# Side-chain replacements in a minibinder against a baseplate hub subunit

The starting design is an 83-residue minibinder that lays its first and third helices against a baseplate hub subunit. Every structure and binding outcome described here comes from computation rather than experiment.

Target sequence: MNIKFGQTIPKGYVIEIETWENDGDNYKTQTIFGVEEQEIQQYKYILELFQGSHCNYPDKCGNSEWDVVKDLVIAHIESGVKSGQLTSEFINKTLCIENLENLVEGDNDQEFELLYSLQELLGEPVEYDSDFMRVVSWVKLYIIEEEIQIPNVKALDML

Starting design: GLSKKENWYIKYILWLIKKILRILKKYFPDDPELIKEVLKKLEENYKELVKIIENPGDDAEEKLIEIIKRLQKIIRKLKRLAQ

Predicted structure:
Amino acid sequence: MNIKFGQTIPKGYVIEIETWENDGDNYKTQTIFGVEEQEIQQYKYILELFQGSHCNYPDKCGNSEWDVVKDLVIAHIESGVKSGQLTSEFINKTLCIENLENLVEGDNDQEFELLYSLQELLGEPVEYDSDFMRVVSWVKLYIIEEEIQIPNVKALDML
Amino acid sequence: GLSKKENWYIKYILWLIKKILRILKKYFPDDPELIKEVLKKLEENYKELVKIIENPGDDAEEKLIEIIKRLQKIIRKLKRLAQ
Repeated sequence: MNIKFGQTIPKGYVIEIETWENDGDNYKTQTIFGVEEQEIQQYKYILELFQGSHCNYPDKCGNSEWDVVKDLVIAHIESGVKSGQLTSEFINKTLCIENLENLVEGDNDQEFELLYSLQELLGEPVEYDSDFMRVVSWVKLYIIEEEIQIPNVKALDML
Repeated sequence: GLSKKENWYIKYILWLIKKILRILKKYFPDDPELIKEVLKKLEENYKELVKIIENPGDDAEEKLIEIIKRLQKIIRKLKRLAQ
């Protein structure tokens, strides 16, 4: 979603993510404001899984249907938590994972929360089924050192 | 019947409906007009889902995906309003 007139943009890190599907026909950009320093490497850990080739491979989650890759994604998250690369707070906030053990055991509600959260992060598929995982093209990191107030504007009639 | 993939989509649609209801309860408990509007849309999508389940055609998968996209759009609108 784009910046809006009258919006207040918080101080902090900003992550910009470009994703695509179908060999670069449908580029999208997602922007995450108010990122804390300790979250940067956790976003990287998650997003790296979807940074892949231009083809559908089961060992890379990018450009694949959820049913094909879901076990790999869940295992990647579980590994990140066990190794300390992901915190329970981060996966709850960002991926809506309230109970990792239920997710690993195949709880449908936790699976759907994860799928929905990932598609907010990667963008909704355009040409493929609604359960498609988009491919990460690049991730850029910015810092906003002071809060930004986008000014309000006066609307004028044009036609 | 319905394929394994179509059954997965049906489960997801039901989950999306539950999610919308939770959002309304948590963020909009005192907005009866918004609640009424959203509930009407949920009922329409649920009735369409039932028709697909009762008489699946060759386009059942595409129709299920259309329902999912409409429900996702409702959720995005509600989240923007809650900000």

On binder helix 1, W8, K11, Y12 and W15 surround target F112, part of a hydrophobic patch with W66, L115 and Y116. Acidic target residues border this patch and form salt bridges with the binder: E65 and D129 with K5, D109 with K18, and E113 with K19 and R22. On helix 3, binder I75 rests on target Y116, while R76 and K79 pair with target E124 and E120, respectively.

## Helix 1 and the surroundings of target F112

The computed interface for W8K/L16V is likely worse than that of the starting design. Binder W8 lies against target W66, F112, L115 and D131 and hydrogen-bonds to E111, whereas L16 has no consistent contact. The candidate cannot be placed reliably. Exchanging a broad ring for a charged chain plausibly leaves the patch poorly covered, although valine, a weak helix former, may contribute.

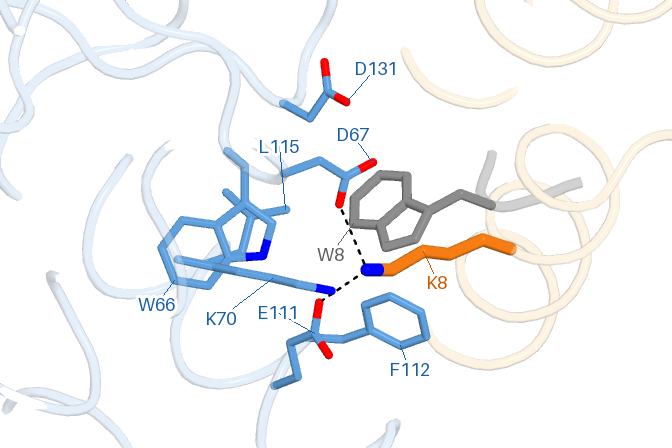
W8K is shown with the old side chain in gray, the new one in orange, and target residues including W66, F112 and L115 in blue. Throughout, dashed lines are the polar contacts of just the one model drawn; the discussion ignores those that don't recur across predictions.

Introduced into the starting design, W8V/W15N produces a large predicted loss in binding. Both tryptophans contact target F112, and W15 also spans target D109, E113 and Y116. No dependable binding mode emerges, perhaps because a small valine and a polar asparagine cannot replace so much aromatic surface.

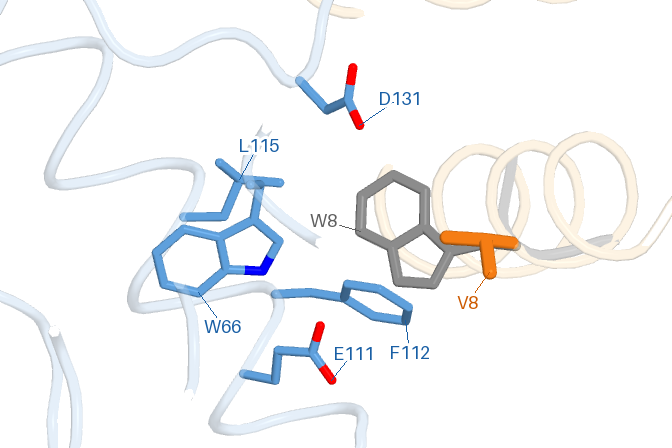
W8V is overlaid on the earlier pose beside target W66, F112 and L115.

For the Y12I/K79D candidate, the predicted strength of binding shrinks sharply. Binder Y12 originally covers target F112 and L115, and K79 pairs with target E120. The new arrangement is uncertain, but isoleucine lacks the reach of the ring and aspartate would face another acid, so either replacement could be responsible.

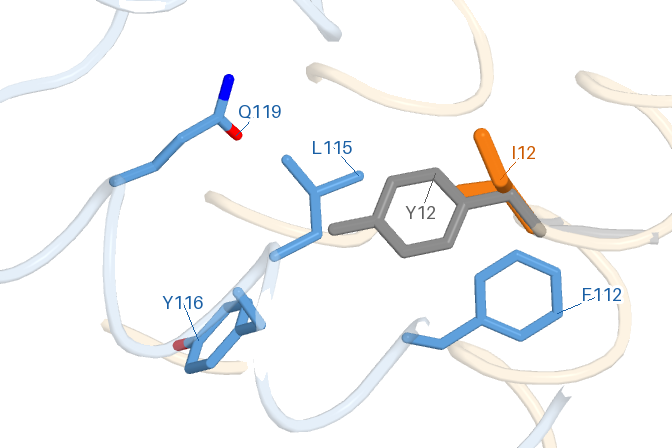
Y12I is superposed on the earlier pose near target F112, L115, Y116 and Q119.

Consider next K11T/I65R, which is expected to leave binding about the same. Threonine keeps the contact that K11 makes with target F112, and on helix 3 arginine turns simple contact with target D129 into a salt bridge. Binder K5 also settles against D129. However, W8 loses its contact with target W66 and its hydrogen bond to E111, and Y12 leaves target L115. These changes may cancel, and the starting design is retained.

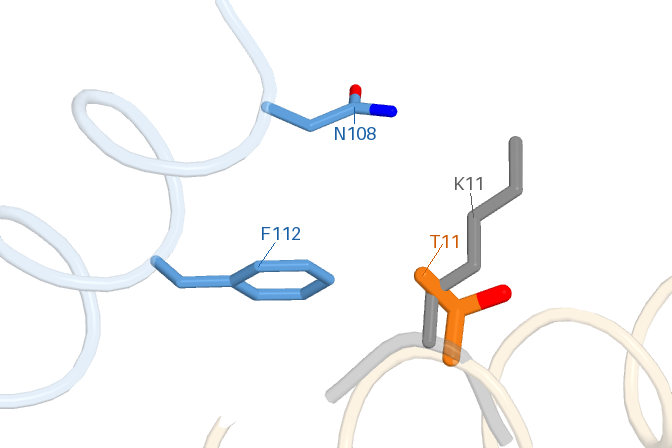
K11T is shown beside target N108 and F112.

Applied to this binder, W15H/K19H is predicted to be strongly detrimental. Binder W15 and K19 both meet target E113 and Y116, with the lysine forming a salt bridge to the glutamate. Histidine is smaller than tryptophan and mostly uncharged at neutral pH, so packing and charge pairing may both suffer. The model offers no trustworthy placement to confirm this.

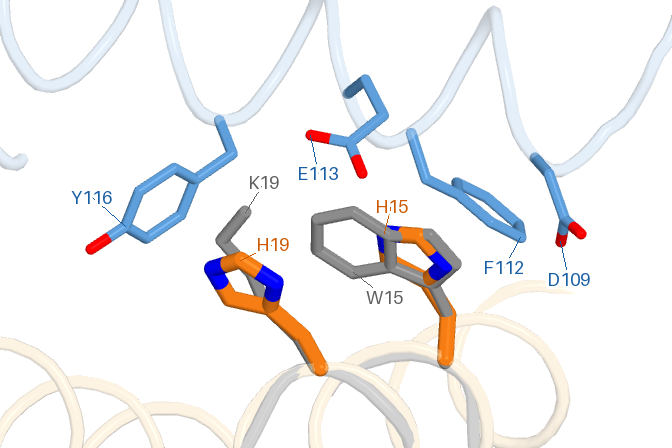
W15H/K19H is laid onto the earlier pose with target D109, F112, E113 and Y116.

With K11R/Y12V, the modelled interface is likely poorer than that of the starting design. Both original residues touch target F112, and Y12 also reaches target L115. The candidate's position on the target is unresolved. Since arginine preserves the charge and long stem of lysine, loss of the ring at position 12 seems the likelier cause, though it is not tested alone.

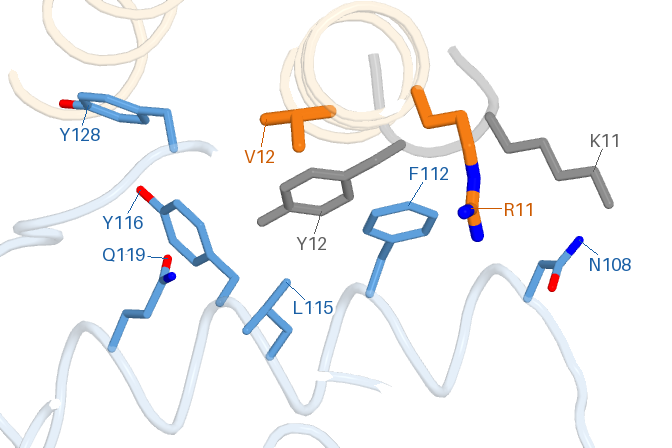
K11R/Y12V is shown with target residues including N108, F112, L115 and Q119.

Introduced into the starting design, W8F/W15F produces a predicted gain in binding. F8 keeps target W66, F112 and L115, gives up E111 and D131, and adds F132. F15 retains only target F112 and E113. The binder also shifts, bringing L16 onto target Y116 and letting Y9 touch target F132 and hydrogen-bond to the Y128 backbone. The smaller, wholly nonpolar rings may let the helix seat more closely. This candidate becomes the best design so far.

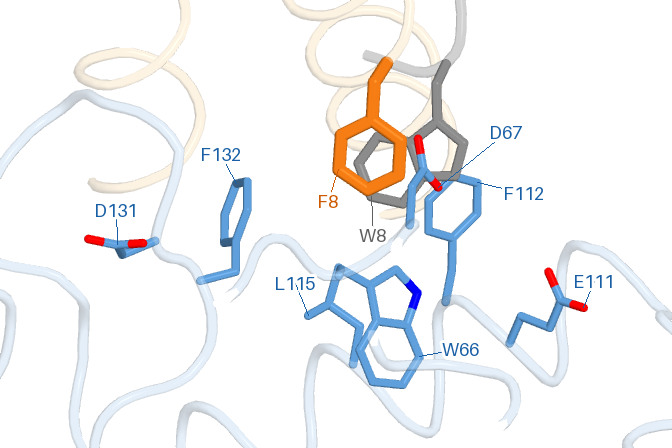
W8F is shown among target residues including W66, F112, L115 and F132.

## The two-helix face and target Y116

For the F8Y/K79F candidate, modelled binding weakens greatly. In the best design so far, F8 sits in the hydrophobic patch and K79 only grazes target Y116. After replacement the binder moves, and neither new residue holds a lasting contact. Binder Y9 loses target Y128 and F132, and Y12 loses a hydrogen bond to target Q119. The added hydroxyl may fit the patch poorly, but removing a positive charge from beside an acidic surface could also matter.

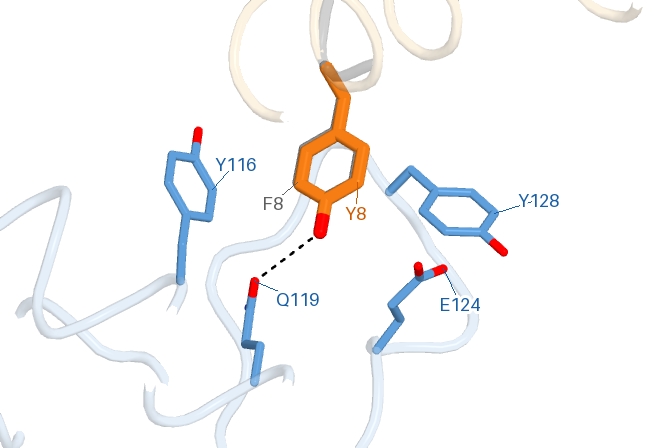
F8Y is shown with the old binder laid onto the new pose, alongside target Y116, Q119, E124 and Y128.

Consider next K5Y/Q72D, which is predicted to help binding. On helix 1, position 5 leaves target D129, and the tyrosine lies against target E65 and hydrogen-bonds to it. On helix 3, position 72 trades a hydrogen bond to target Q119 for packing and a hydrogen bond with target Y116. Binder K79 regains its salt bridge to target E120, and E61 is no longer close to the like charge of target D129. Together these changes appear to outweigh placing D72 near the acidic target E124. Both replacements are carried forward.

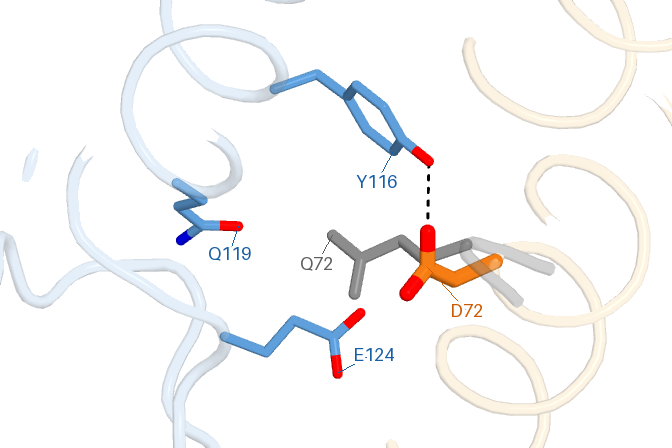
Q72D is shown with target Y116, Q119 and E124.

Applied to the updated binder, Y5F/L16H is predicted to be highly detrimental. Phenylalanine lacks the hydroxyl with which Y5 can bond to target E65, and histidine puts a polar ring where L16 meets target Y116. Either could be costly, and no well-defined complex is available to distinguish them.

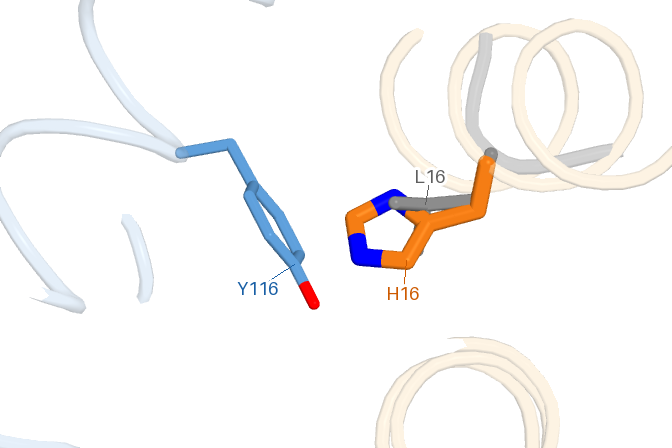
L16H is overlaid on the earlier pose next to target Y116.

The computed interface for F8H/I75V is likely worse than that of the best design so far. Binder F8 at this stage contacts target W66, D67 and F112. Histidine keeps only F112 of these and adds a hydrogen bond to target D131, while the shorter V75 still reaches target Y116. The new polar bond apparently does not make up for reduced nonpolar surface at the two positions.

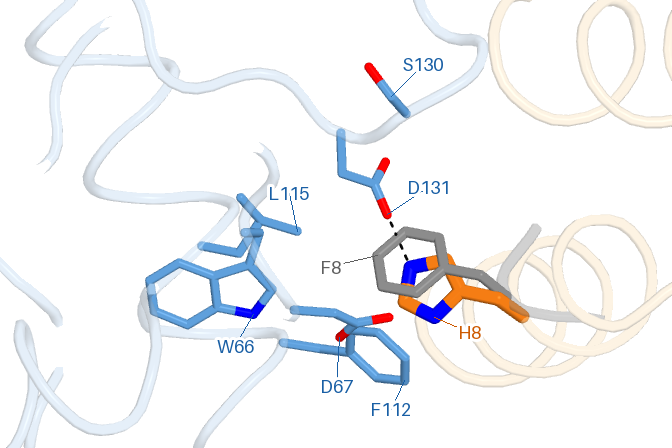
F8H is shown with target residues including W66, D67, F112 and D131.

Introduced into the best design so far, L16R/I68L produces a large loss in predicted binding. Binder L16 on helix 1 and I68 on helix 3 each lean on a target tyrosine, Y116 and Y128 respectively. The candidate finds no reliable orientation. A bulky, charged arginine may be hard to bury against Y116, and leucine's different branching may also disturb the fit at Y128.

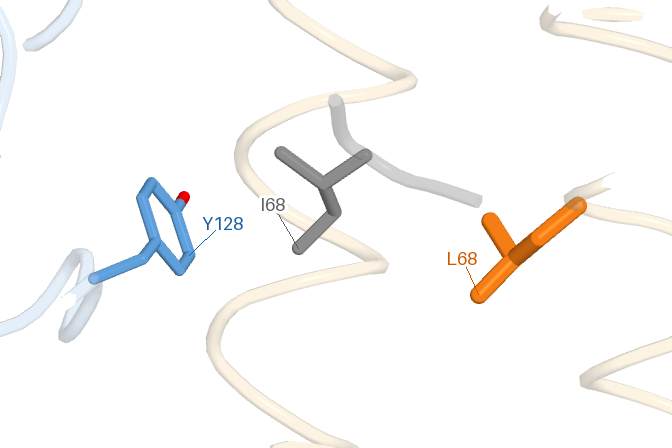
I68L is superposed on the earlier pose beside target Y128.

For the F8H/F15W candidate, the expected strength of binding falls steeply. H8 retains target F112 but loses W66 and D67. W15 adds target D109 and Y116 to the contacts of F15, yet binder I65 and I68 both come away from target Y128. The drop exceeds that for F8H/I75V, which suggests, without isolating the cause, that the larger ring gains local contact at the expense of helix 3.

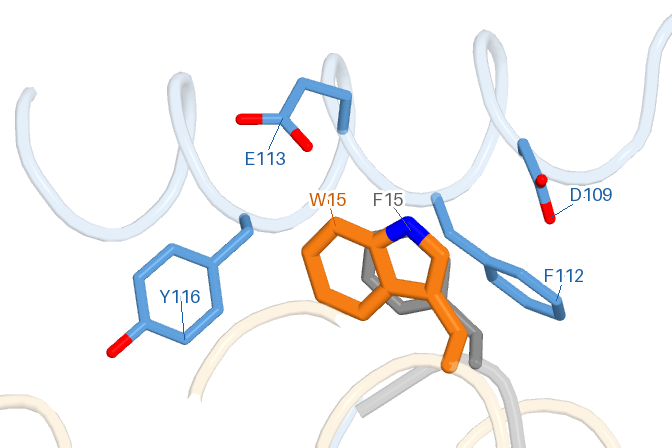
F15W is shown against target D109, F112, E113 and Y116.

The next candidate, Y12I/K79N, is predicted to hurt binding severely. It removes the ring that covers target F112 and L115 and the charge that pairs with target E120, and its bound geometry is undetermined. Because asparagine is neutral, the repulsion proposed for Y12I/K79D is evidently not required for a large loss. The contributions of the two positions remain entangled.

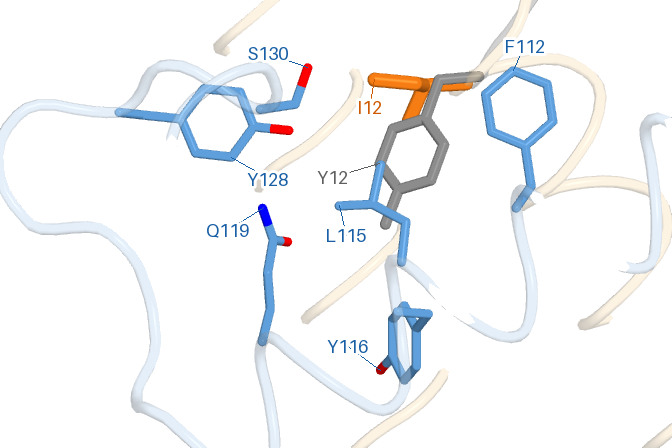
Y12I is laid onto the earlier pose near target residues including F112, L115 and Q119.

## The start of helix 1 and the target loops

Applied to the best design so far, Y5K/D72W is predicted to be detrimental. Lysine gives up the bond to target E65 and merely brushes target D129 and S130. W72 spreads over target Y116, Q119, E120 and E124 and hydrogen-bonds to Y128 instead of Y116. Binder F15 gains contact with target Y116, while binder R80 approaches the like charge of target K4. The lost hydrogen bonds and this repulsion may outweigh the broader packing, although the contacts do not settle the matter.

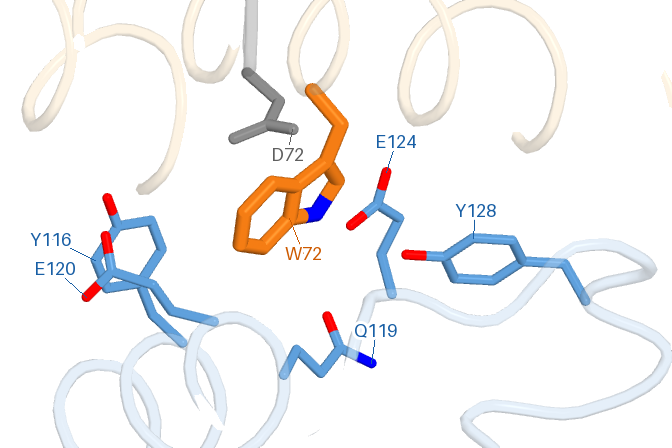
D72W is shown with target Y116, Q119, E120, E124 and Y128.

With K4N/Y9L, the modelled interface is likely better than that of the best design so far. Binder position 4 exchanges a salt bridge with target E65 for a hydrogen bond to target N63. Y9 by now only skims target Y128, D129 and S130, and leucine makes no persistent contact there. Binder Y5 and F8 both gain contact with target S64, suggesting that the start of the helix settles closer to that loop. Both replacements are kept.

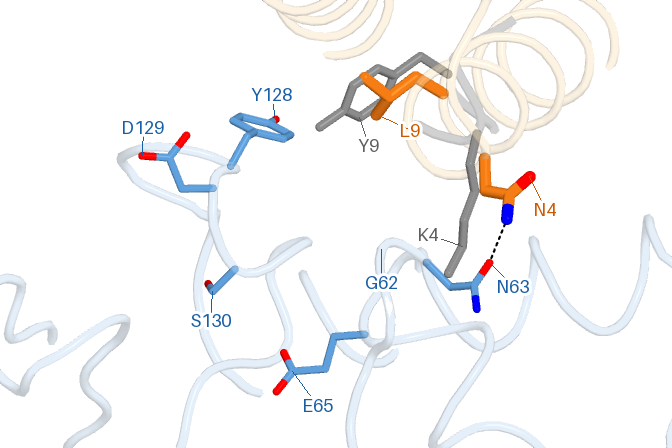
K4N/Y9L is shown with target loop residues including N63, E65, Y128 and D129.

## The whole interface

The best design overall is K4N/K5Y/W8F/Y9L/W15F/Q72D. It is predicted to bind far better than the starting design, and its interface is modelled with confidence.

Final sequence: GLSNYENFLIKYILFLIKKILRILKKYFPDDPELIKEVLKKLEENYKELVKIIENPGDDAEEKLIEIIKRLDKIIRKLKRLAQ

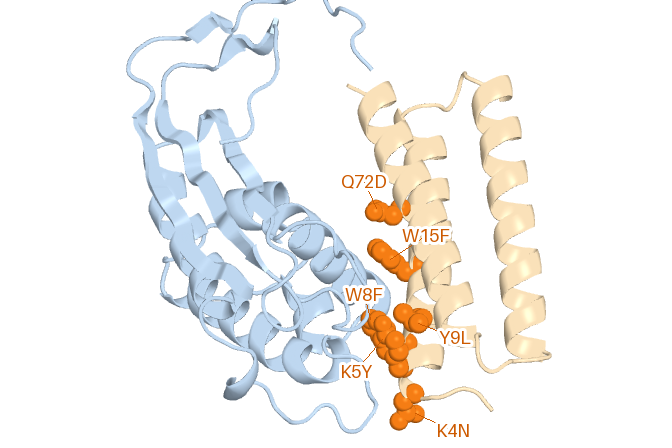
The final complex is shown with the target in pale blue, the binder in pale orange, and side chains that differ from the start as orange spheres.

The predictions favor an aromatic stripe on binder helix 1, with phenylalanine at positions 8 and 15 and tyrosine at 12, enclosing target F112. Aliphatic side chains support it, L16 and I75 against target Y116 and I65 and I68 against target Y128. At the edges, the favored residues form hydrogen bonds: N4 to target N63, D72 to target Y116, and Y5, in the final model, to the backbone of target Y128. Binder K18, K19, R22, R76 and K79 supply positive charge for the target's acidic border of D109, E113, E120 and E124.

Because replacements come in pairs, preferences at single positions are inferences. The predictions disfavor candidates with lysine, valine, histidine or tyrosine at position 8, a branched aliphatic residue at 12, asparagine or histidine at 15, histidine or arginine at 16, or no positive charge at 19 or 79. Nor do they reward bulk alone: tryptophan at 15 or 72 touches more of the target, yet the candidates that introduce it rank lower. The modelled preference is for compact nonpolar rings on the hydrophobic patch, framed by hydrogen bonds and complementary charge.